# Mutations at a nanobody interface with a HEPN domain-containing protein

The target is a HEPN domain-containing protein from the TACK group: MDLLKRRALSFLEAAKFSLQKGFYDLAAFNAEQAAQIYLKATLLELIGDYPRTYSLIHLLSELKRVDEKLVDGFIRENKRGLHNLEDAYLTSRYFYKSFDREDGEYLIDLAERVISLCEKLRHSMGKI

The starting binder is a 112-residue nanobody: EVQLVESGGGLVQAGGSLRLSCVASGITSNFFFMAWYRQPPGNERDWVATILGKVIDYADSVKGRFTVSRDNAKNTLYLQMNSLEPEDTATYYCWDLYRQIWGQGTLVTVSS

A model of the two together, with the target as the first chain:
Amino acid sequence: MDLLKRRALSFLEAAKFSLQKGFYDLAAFNAEQAAQIYLKATLLELIGDYPRTYSLIHLLSELKRVDEKLVDGFIRENKRGLHNLEDAYLTSRYFYKSFDREDGEYLIDLAERVISLCEKLRHSMGKI
Amino acid sequence: EVQLVESGGGLVQAGGSLRLSCVASGITSNFFFMAWYRQPPGNERDWVATILGKVIDYADSVKGRFTVSRDNAKNTLYLQMNSLEPEDTATYYCWDLYRQIWGQGTLVTVSS
Repeated sequence: MDLLKRRALSFLEAAKFSLQKGFYDLAAFNAEQAAQIYLKATLLELIGDYPRTYSLIHLLSELKRVDEKLVDGFIRENKRGLHNLEDAYLTSRYFYKSFDREDGEYLIDLAERVISLCEKLRHSMGKI
Repeated sequence: EVQLVESGGGLVQAGGSLRLSCVASGITSNFFFMAWYRQPPGNERDWVATILGKVIDYADSVKGRFTVSRDNAKNTLYLQMNSLEPEDTATYYCWDLYRQIWGQGTLVTVSS
């Protein structure tokens, strides 16, 4: 069992639960954690290592080694959202930003898209 | 303990349709991290589709012909397969991404 991937999906479940309860800042934080941990787990599996960074775009960029066109397209289409997602970690901890329901829904959806991209890249490498 | 059971497979002529079901038991949340795979005779398992909450993604070979859907009340994942081709002949499996468990599979045979 891949412990890091299970942990990332647990954060995604926690994000959805937080959204249900109206804890939108916590939903955003948990969505960011889900995406970050899943990216690192995917890099560890496919590349053998990952950069020690909090930057989601940096982590995504390392996956270009697997499929440059797919990853570039994903980053380009979602660049603003990815910045918002990675900022949710810092904003909810240090600078308190009020997230609303639409923010939480968007960030959870984006985290799901990041994880879906990771799975697509894994399948292209013959992983199950 | 979570178990996955696929059903709905069978023999169908090319151009036909089938709907597969995957019933999950023992799940404690209304959310599924699930996928469909298929294993053609004598070949390795191939990815078909992934569903992560609202995000659904498909292999290029089935996009536009297959549709994944989910009934949370029944803990059931569906795969609607339309415009079936002989190349779609395979044993179809559902996969739980979180728990990393397979169902037992259901055989789909598409005849010319």

Residues are numbered sequentially along each chain, not by an antibody scheme. All structures and all effects of mutation are inferred from computational predictions, not measured.

The site is largely helical, with hydrophobic target residues (Leu9, Leu12, Ile115) among charged ones (Arg6, Glu13, Glu112, Glu119, Lys120). The starting nanobody covers this surface with its CDR loops, while its framework residues Tyr37, Trp47 and Trp102 lie against a patch formed by target His123 and Ile128. Each variant derives from the incumbent, the best design so far, and is compared with it.

## p.Leu97Lys + p.Tyr98Thr

Given p.Leu97Lys + p.Tyr98Thr in CDR3, the binder is predicted to bind better. Lys97 preserves the leucine's packing against target Glu119 and adds a salt bridge to it, although target Arg122 is close. Thr98 gives up the tyrosine's hydrogen bonds to target Arg6 and Ser10 and only grazes Leu9. The new charge pair may outweigh these losses, but neither mutation is tested alone. Both are carried forward.

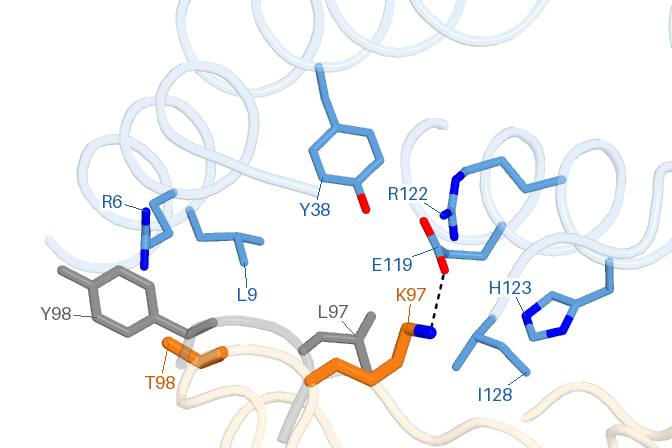
The p.Leu97Lys + p.Tyr98Thr mutations near target Arg6, Leu9 and Glu119, with old side chains gray, new ones orange and target residues blue. Each close-up shows one of several predicted models, with close polar atoms joined by dashes; a bond that most other predictions lack is treated as absent in the text.

## p.Thr50Arg + p.Leu52Arg

Following p.Thr50Arg + p.Leu52Arg in CDR2, the binder is expected to bind far less tightly. In the incumbent, Thr50 brushes target His123, and Leu52 rests against target Leu12, Glu112 and Ile115. The variant has no reliable pose, so its contacts are unknown. Two long, charged side chains are plausibly hard to accommodate on this partly hydrophobic surface.

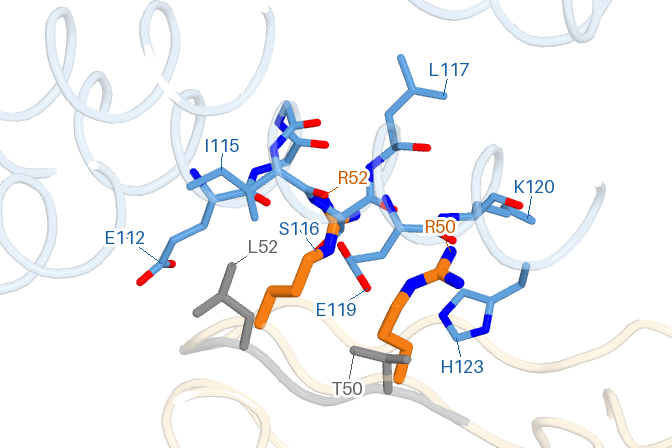
The p.Thr50Arg + p.Leu52Arg variant laid onto the incumbent's pose, near target Glu112, Ile115 and His123.

## p.Lys97Ile + p.Thr98Gln

Carrying p.Lys97Ile + p.Thr98Gln in CDR3, the binder is severely impaired in predicted binding. Isoleucine cannot reproduce the salt bridge to target Glu119, and glutamine lengthens a side chain that scarcely reached target Leu9. The lost charge is the likelier cause, although the complex is too uncertain to show this.

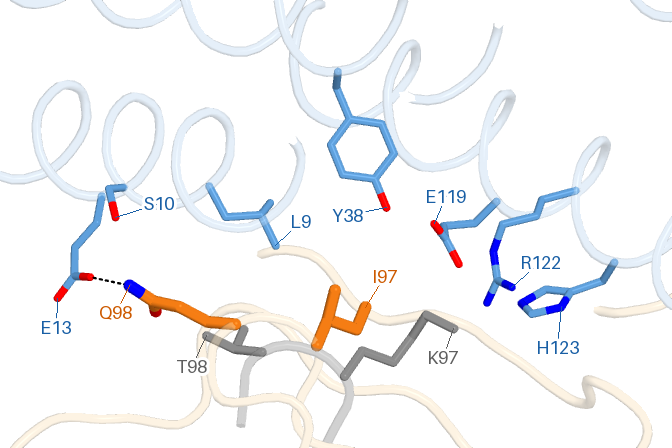
The p.Lys97Ile + p.Thr98Gln mutations with target Leu9, Glu119 and Arg122.

## p.Gly53Val + p.Val55Ile

The prediction for p.Gly53Val + p.Val55Ile in CDR2 is a loss in affinity. Val53 packs against target Lys16 and Glu112, which glycine hardly touched. Ile55 keeps the valine's contacts with target Glu112 and Arg113 but loses Ser116, and binder Asp57 gains a salt bridge to target Lys120. These mostly favorable-looking changes do not explain the decline.

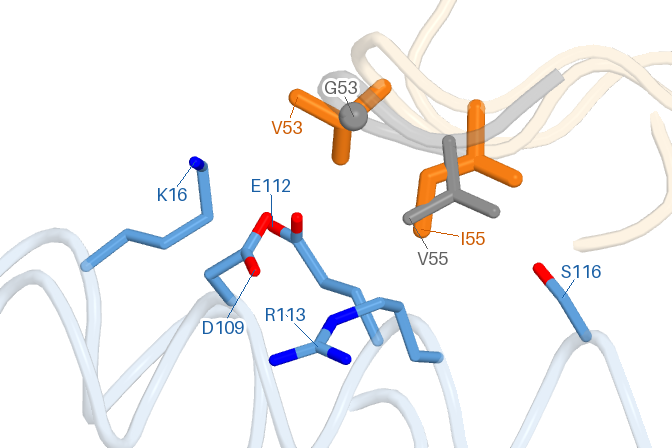
The p.Gly53Val + p.Val55Ile mutations with target Lys16, Glu112 and Arg113.

## p.Phe32Met + p.Leu52Arg

When p.Phe32Met + p.Leu52Arg is introduced, modelled binding declines sharply. Methionine replaces a CDR1 ring lying on target Leu12, Glu13 and Lys16, while arginine again brings charge to the CDR2 position beside target Leu12 and Ile115. No dependable pose emerges. Both variants containing Arg52 behave this way, which suggests, without isolating it, a need for a nonpolar residue there.

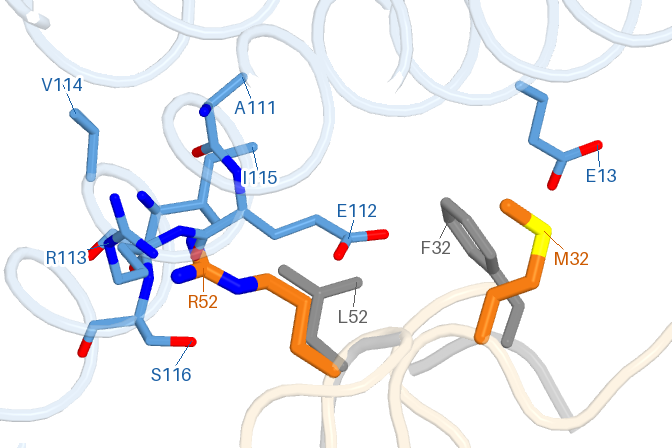
The p.Phe32Met + p.Leu52Arg variant laid onto the incumbent's pose, near target Glu13, Glu112 and Ile115.

## p.Phe33Tyr + p.Lys97Ser

Computed binding strength for p.Phe33Tyr + p.Lys97Ser is far lower than for the incumbent. In CDR1, Tyr33 still packs against target Leu9 and Glu119 and hydrogen-bonds to the latter, but loses Ile115. In CDR3, Ser97 leaves target Glu119 and only skims Met1. A neutral hydrogen bond appears to be a poor substitute for the lysine's packing and charge.

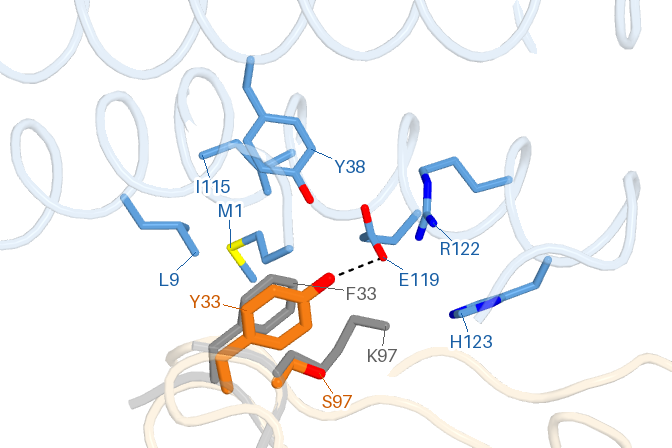
The p.Phe33Tyr + p.Lys97Ser mutations with target Leu9, Ile115 and Glu119.

## p.Phe32Glu + p.Gln100Glu

If given p.Phe32Glu + p.Gln100Glu, the binder is expected to bind better. In CDR1, Glu32 exchanges aromatic packing for a salt bridge with target Lys16. In CDR3, where glutamine barely reached target Met1, Glu100 packs against that residue, hydrogen-bonds to its backbone and forms a salt bridge with target Arg6. Each carboxylate thus finds a basic partner, and either or both could account for the gain. Both join the incumbent.

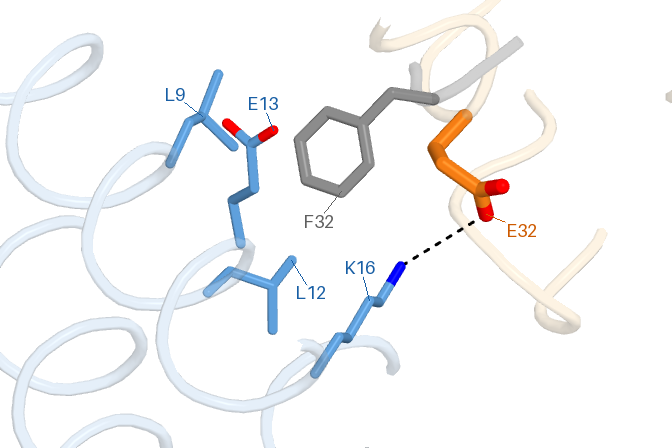
The p.Phe32Glu mutation with target Leu12, Glu13 and Lys16.

## p.Phe33Gln + p.Asp57Tyr

After p.Phe33Gln + p.Asp57Tyr, the binder is predicted to bind much less tightly. Glutamine removes the CDR1 ring that covered target Leu9 and Glu119, and tyrosine puts bulk in CDR2 where aspartate lightly touched target Ser116 and Lys120. The variant cannot be placed with confidence. Lost hydrophobic packing and lost charge complementarity are both possible causes.

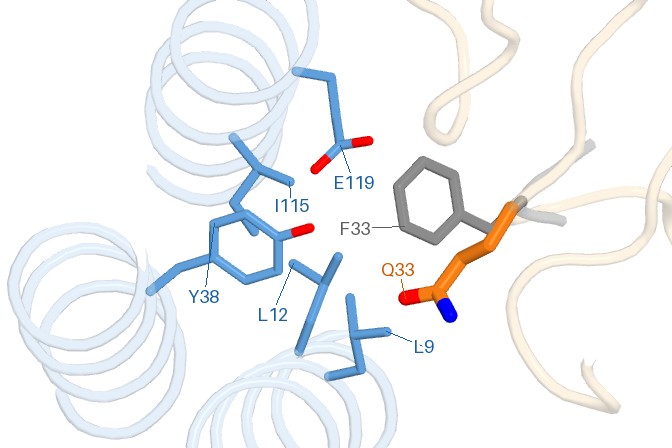
The p.Phe33Gln mutation, laid onto the incumbent's pose, near target Leu9, Ile115 and Glu119.

## p.Glu32Phe + p.Val55Thr

With p.Glu32Phe + p.Val55Thr, the binder is impaired in modelled binding. The restored Phe32 spreads over target Leu9, Leu12, Glu13 and Lys16 but forfeits the salt bridge. Thr55 keeps the valine's contacts with target Glu112 and Arg113 and adds Ser116, while binder Trp95 loses target Ile128. Charge pairing may be worth more than broad packing at position 32, although the more polar Thr55 could contribute.

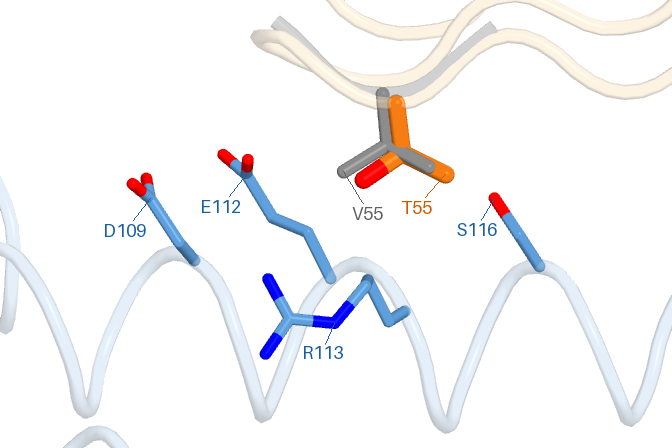
The p.Val55Thr mutation with target Glu112, Arg113 and Ser116.

## p.Tyr58Trp + p.Lys97Ile

For p.Tyr58Trp + p.Lys97Ile, the expectation is a large loss in affinity. In CDR2, Tyr58 grazed target Lys120, whereas Trp58 finds no stable partner. Ile97 packs against target Glu119 without a salt bridge and makes a backbone hydrogen bond to target Lys5. The binder shifts, and its Tyr37 and Trp47 lose their hydrogen bonds to target His123. This is consistent with Lys97 helping to hold the orientation.

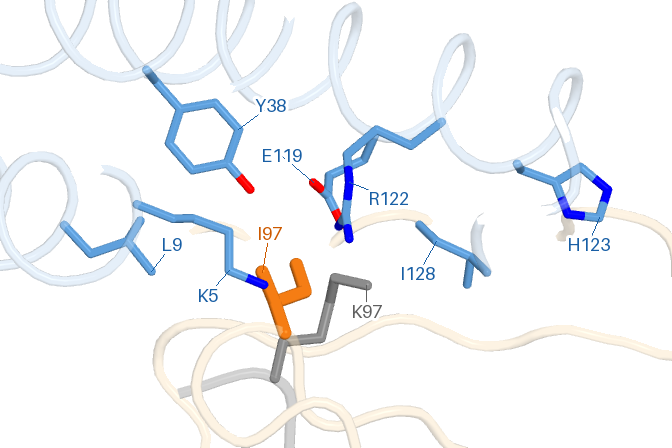
The p.Lys97Ile mutation with target Lys5, Glu119 and His123.

## p.Leu52Lys + p.Asp57Ser

When p.Leu52Lys + p.Asp57Ser enters CDR2, predicted binding falls steeply. No trustworthy pose remains. Like arginine, lysine brings a charge to where leucine met target Leu12 and Ile115, and nearby target Glu112 apparently does not compensate. Serine also removes an acid near target Lys120, so the causes cannot be separated.

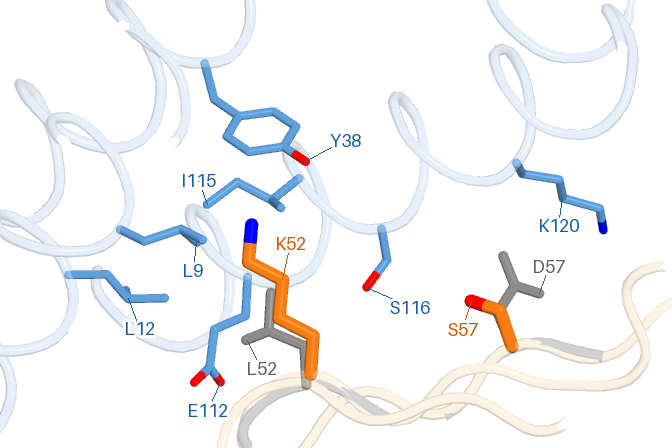
The p.Leu52Lys + p.Asp57Ser variant laid onto the incumbent's pose, near target Leu12, Ile115 and Lys120.

## p.Asn30Tyr + p.Phe33Trp

Modelled binding strength for p.Asn30Tyr + p.Phe33Trp, both in CDR1, is lower than for the incumbent. Tyr30 turns a marginal contact with target Glu13 into a hydrogen bond. Trp33 keeps target Leu9 and Glu119 and also reaches Met1, Tyr38 and Ile115. However, binder Trp95 loses target Ile128, so the larger ring may gain local contact at the expense of fit elsewhere.

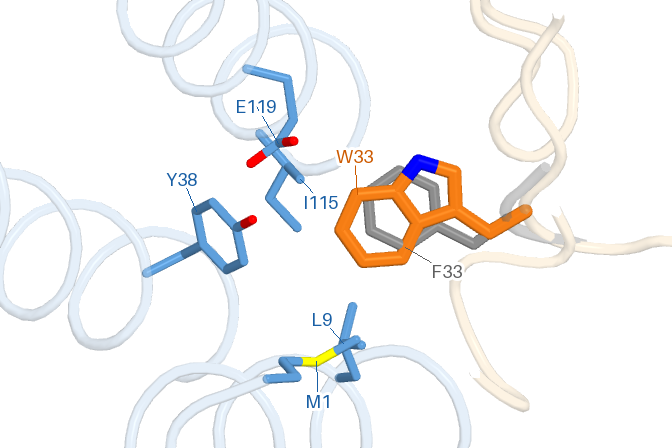
The p.Phe33Trp mutation with target Met1, Leu9, Tyr38, Ile115 and Glu119.

## p.Ser29Gly + p.Trp95Phe

Given p.Ser29Gly + p.Trp95Phe, the binder is predicted to bind better. Position 29 in CDR1 has no persistent target contact before or after. In CDR3, Phe95 meets target Ile128 as tryptophan did, while binder Tyr37 loses its hydrogen bond to target His123. The contacts do not explain the gain. Both mutations are carried forward.

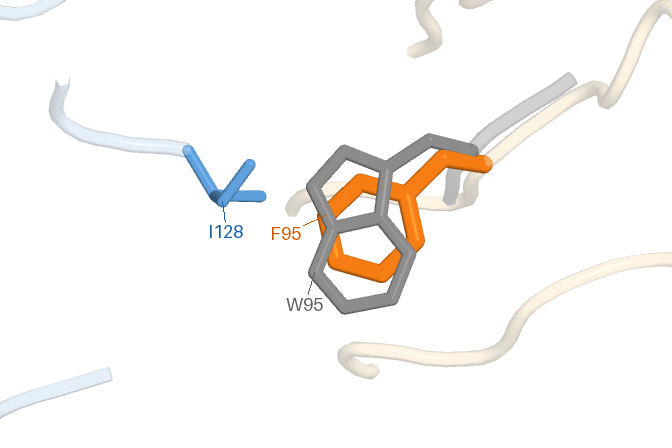
The p.Trp95Phe mutation with target Ile128.

## p.Phe33Tyr + p.Asp57Asn

Following p.Phe33Tyr + p.Asp57Asn, the binder is expected to bind far less tightly. Tyr33 stays on target Leu9 but trades packing against Glu119 for a hydrogen bond. Asp57 forms a salt bridge with target Lys120 in this incumbent, whereas neutral Asn57 scarcely touches it. Binder Phe95 and Trp102 also part from target Ile128, so two chemically modest mutations seem to disturb both charge pairing and packing.

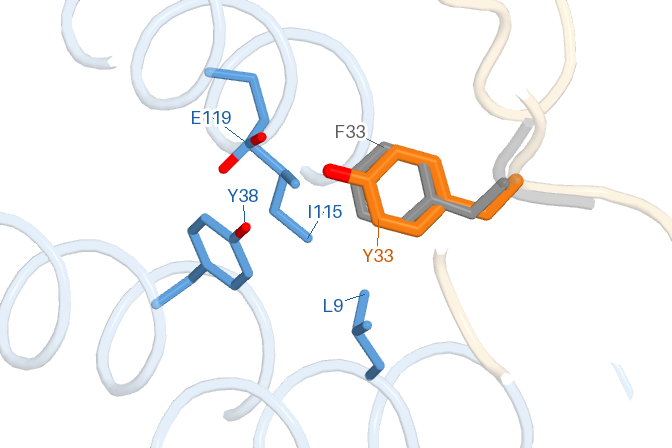
The p.Phe33Tyr mutation with target Leu9, Tyr38 and Glu119.

## p.Lys54Arg + p.Glu100Tyr

Carrying p.Lys54Arg + p.Glu100Tyr, the binder is impaired in computed binding. Either basic residue at CDR2 position 54 only brushes target Glu112. Tyr100 hydrogen-bonds to target Asp2 but gives up the glutamate's hold on Met1 and Arg6, and binder Asp57 loses its salt bridge to target Lys120. The missing charge pairs offer a plausible explanation.

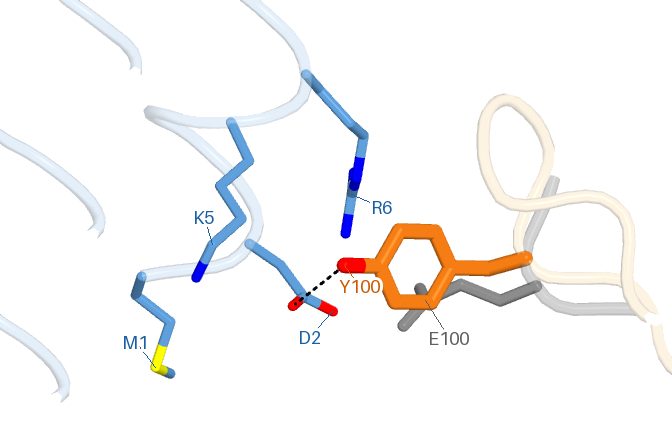
The p.Glu100Tyr mutation with target Met1, Asp2 and Arg6.

## p.Phe33Trp + p.Asp57Gly

The prediction for p.Phe33Trp + p.Asp57Gly is a loss in affinity. Trp33 adds contacts with target Met1 and Tyr38, but Gly57 has no side chain to pair with target Lys120. Binder position 95 loses target Ile128, as in the earlier Trp33 variant. Both the extra bulk and the missing acid may contribute.

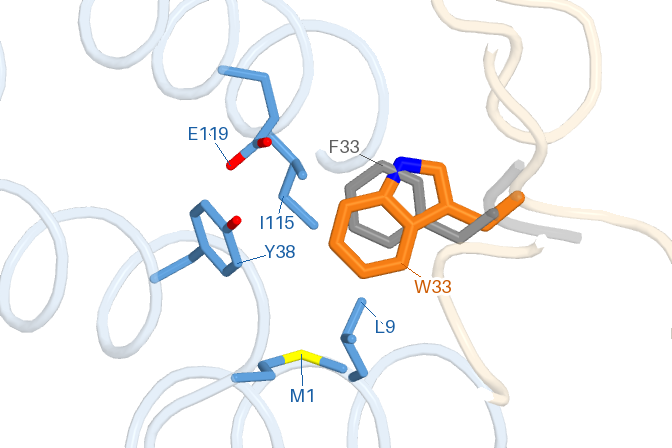
The p.Phe33Trp mutation with target Met1, Leu9, Tyr38 and Glu119.

## p.Ser29Gly + p.Phe32Glu + p.Trp95Phe + p.Leu97Lys + p.Tyr98Thr + p.Gln100Glu

The best design overall combines these six mutations: EVQLVESGGGLVQAGGSLRLSCVASGITGNFEFMAWYRQPPGNERDWVATILGKVIDYADSVKGRFTVSRDNAKNTLYLQMNSLEPEDTATYYCFDKTREIWGQGTLVTVSS

Its interface is modelled with confidence, and it is predicted to bind far better than the starting nanobody.

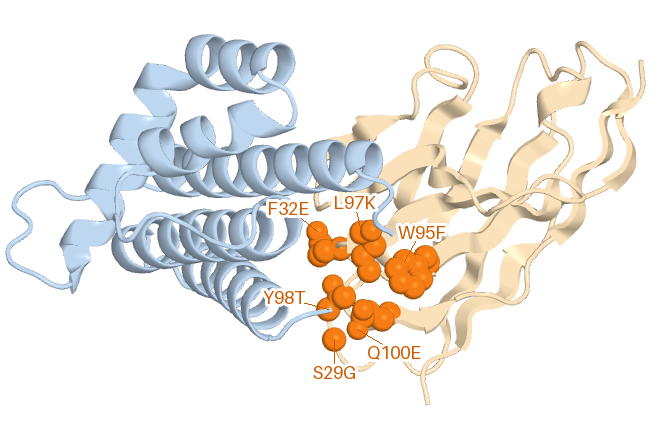
The final complex, with the target pale blue, the binder pale orange and side chains that differ from the start as orange spheres.

The predictions favor a binder that matches the target's charges: Lys97 against target Glu119, Glu32 against target Lys16, Glu100 against target Arg6 and Asp57 against target Lys120. Alongside these, they favor nonpolar packing, with Phe33 on target Leu9, Leu52 on target Leu12 and Ile115, and Val55 along target Glu112 and Arg113. Aromatic residues complete the interface, Trp47 at target His123 and Phe95 and Trp102 at target Ile128.

They disfavor a positive charge at binder position 52, a larger or more polar residue at 33, added bulk at 53 and 55 together, and removal of any of the four paired charges. Because the mutations come in pairs, each preference is an inference. More contact alone is a poor guide, since several variants gain contacts yet are predicted to bind worse.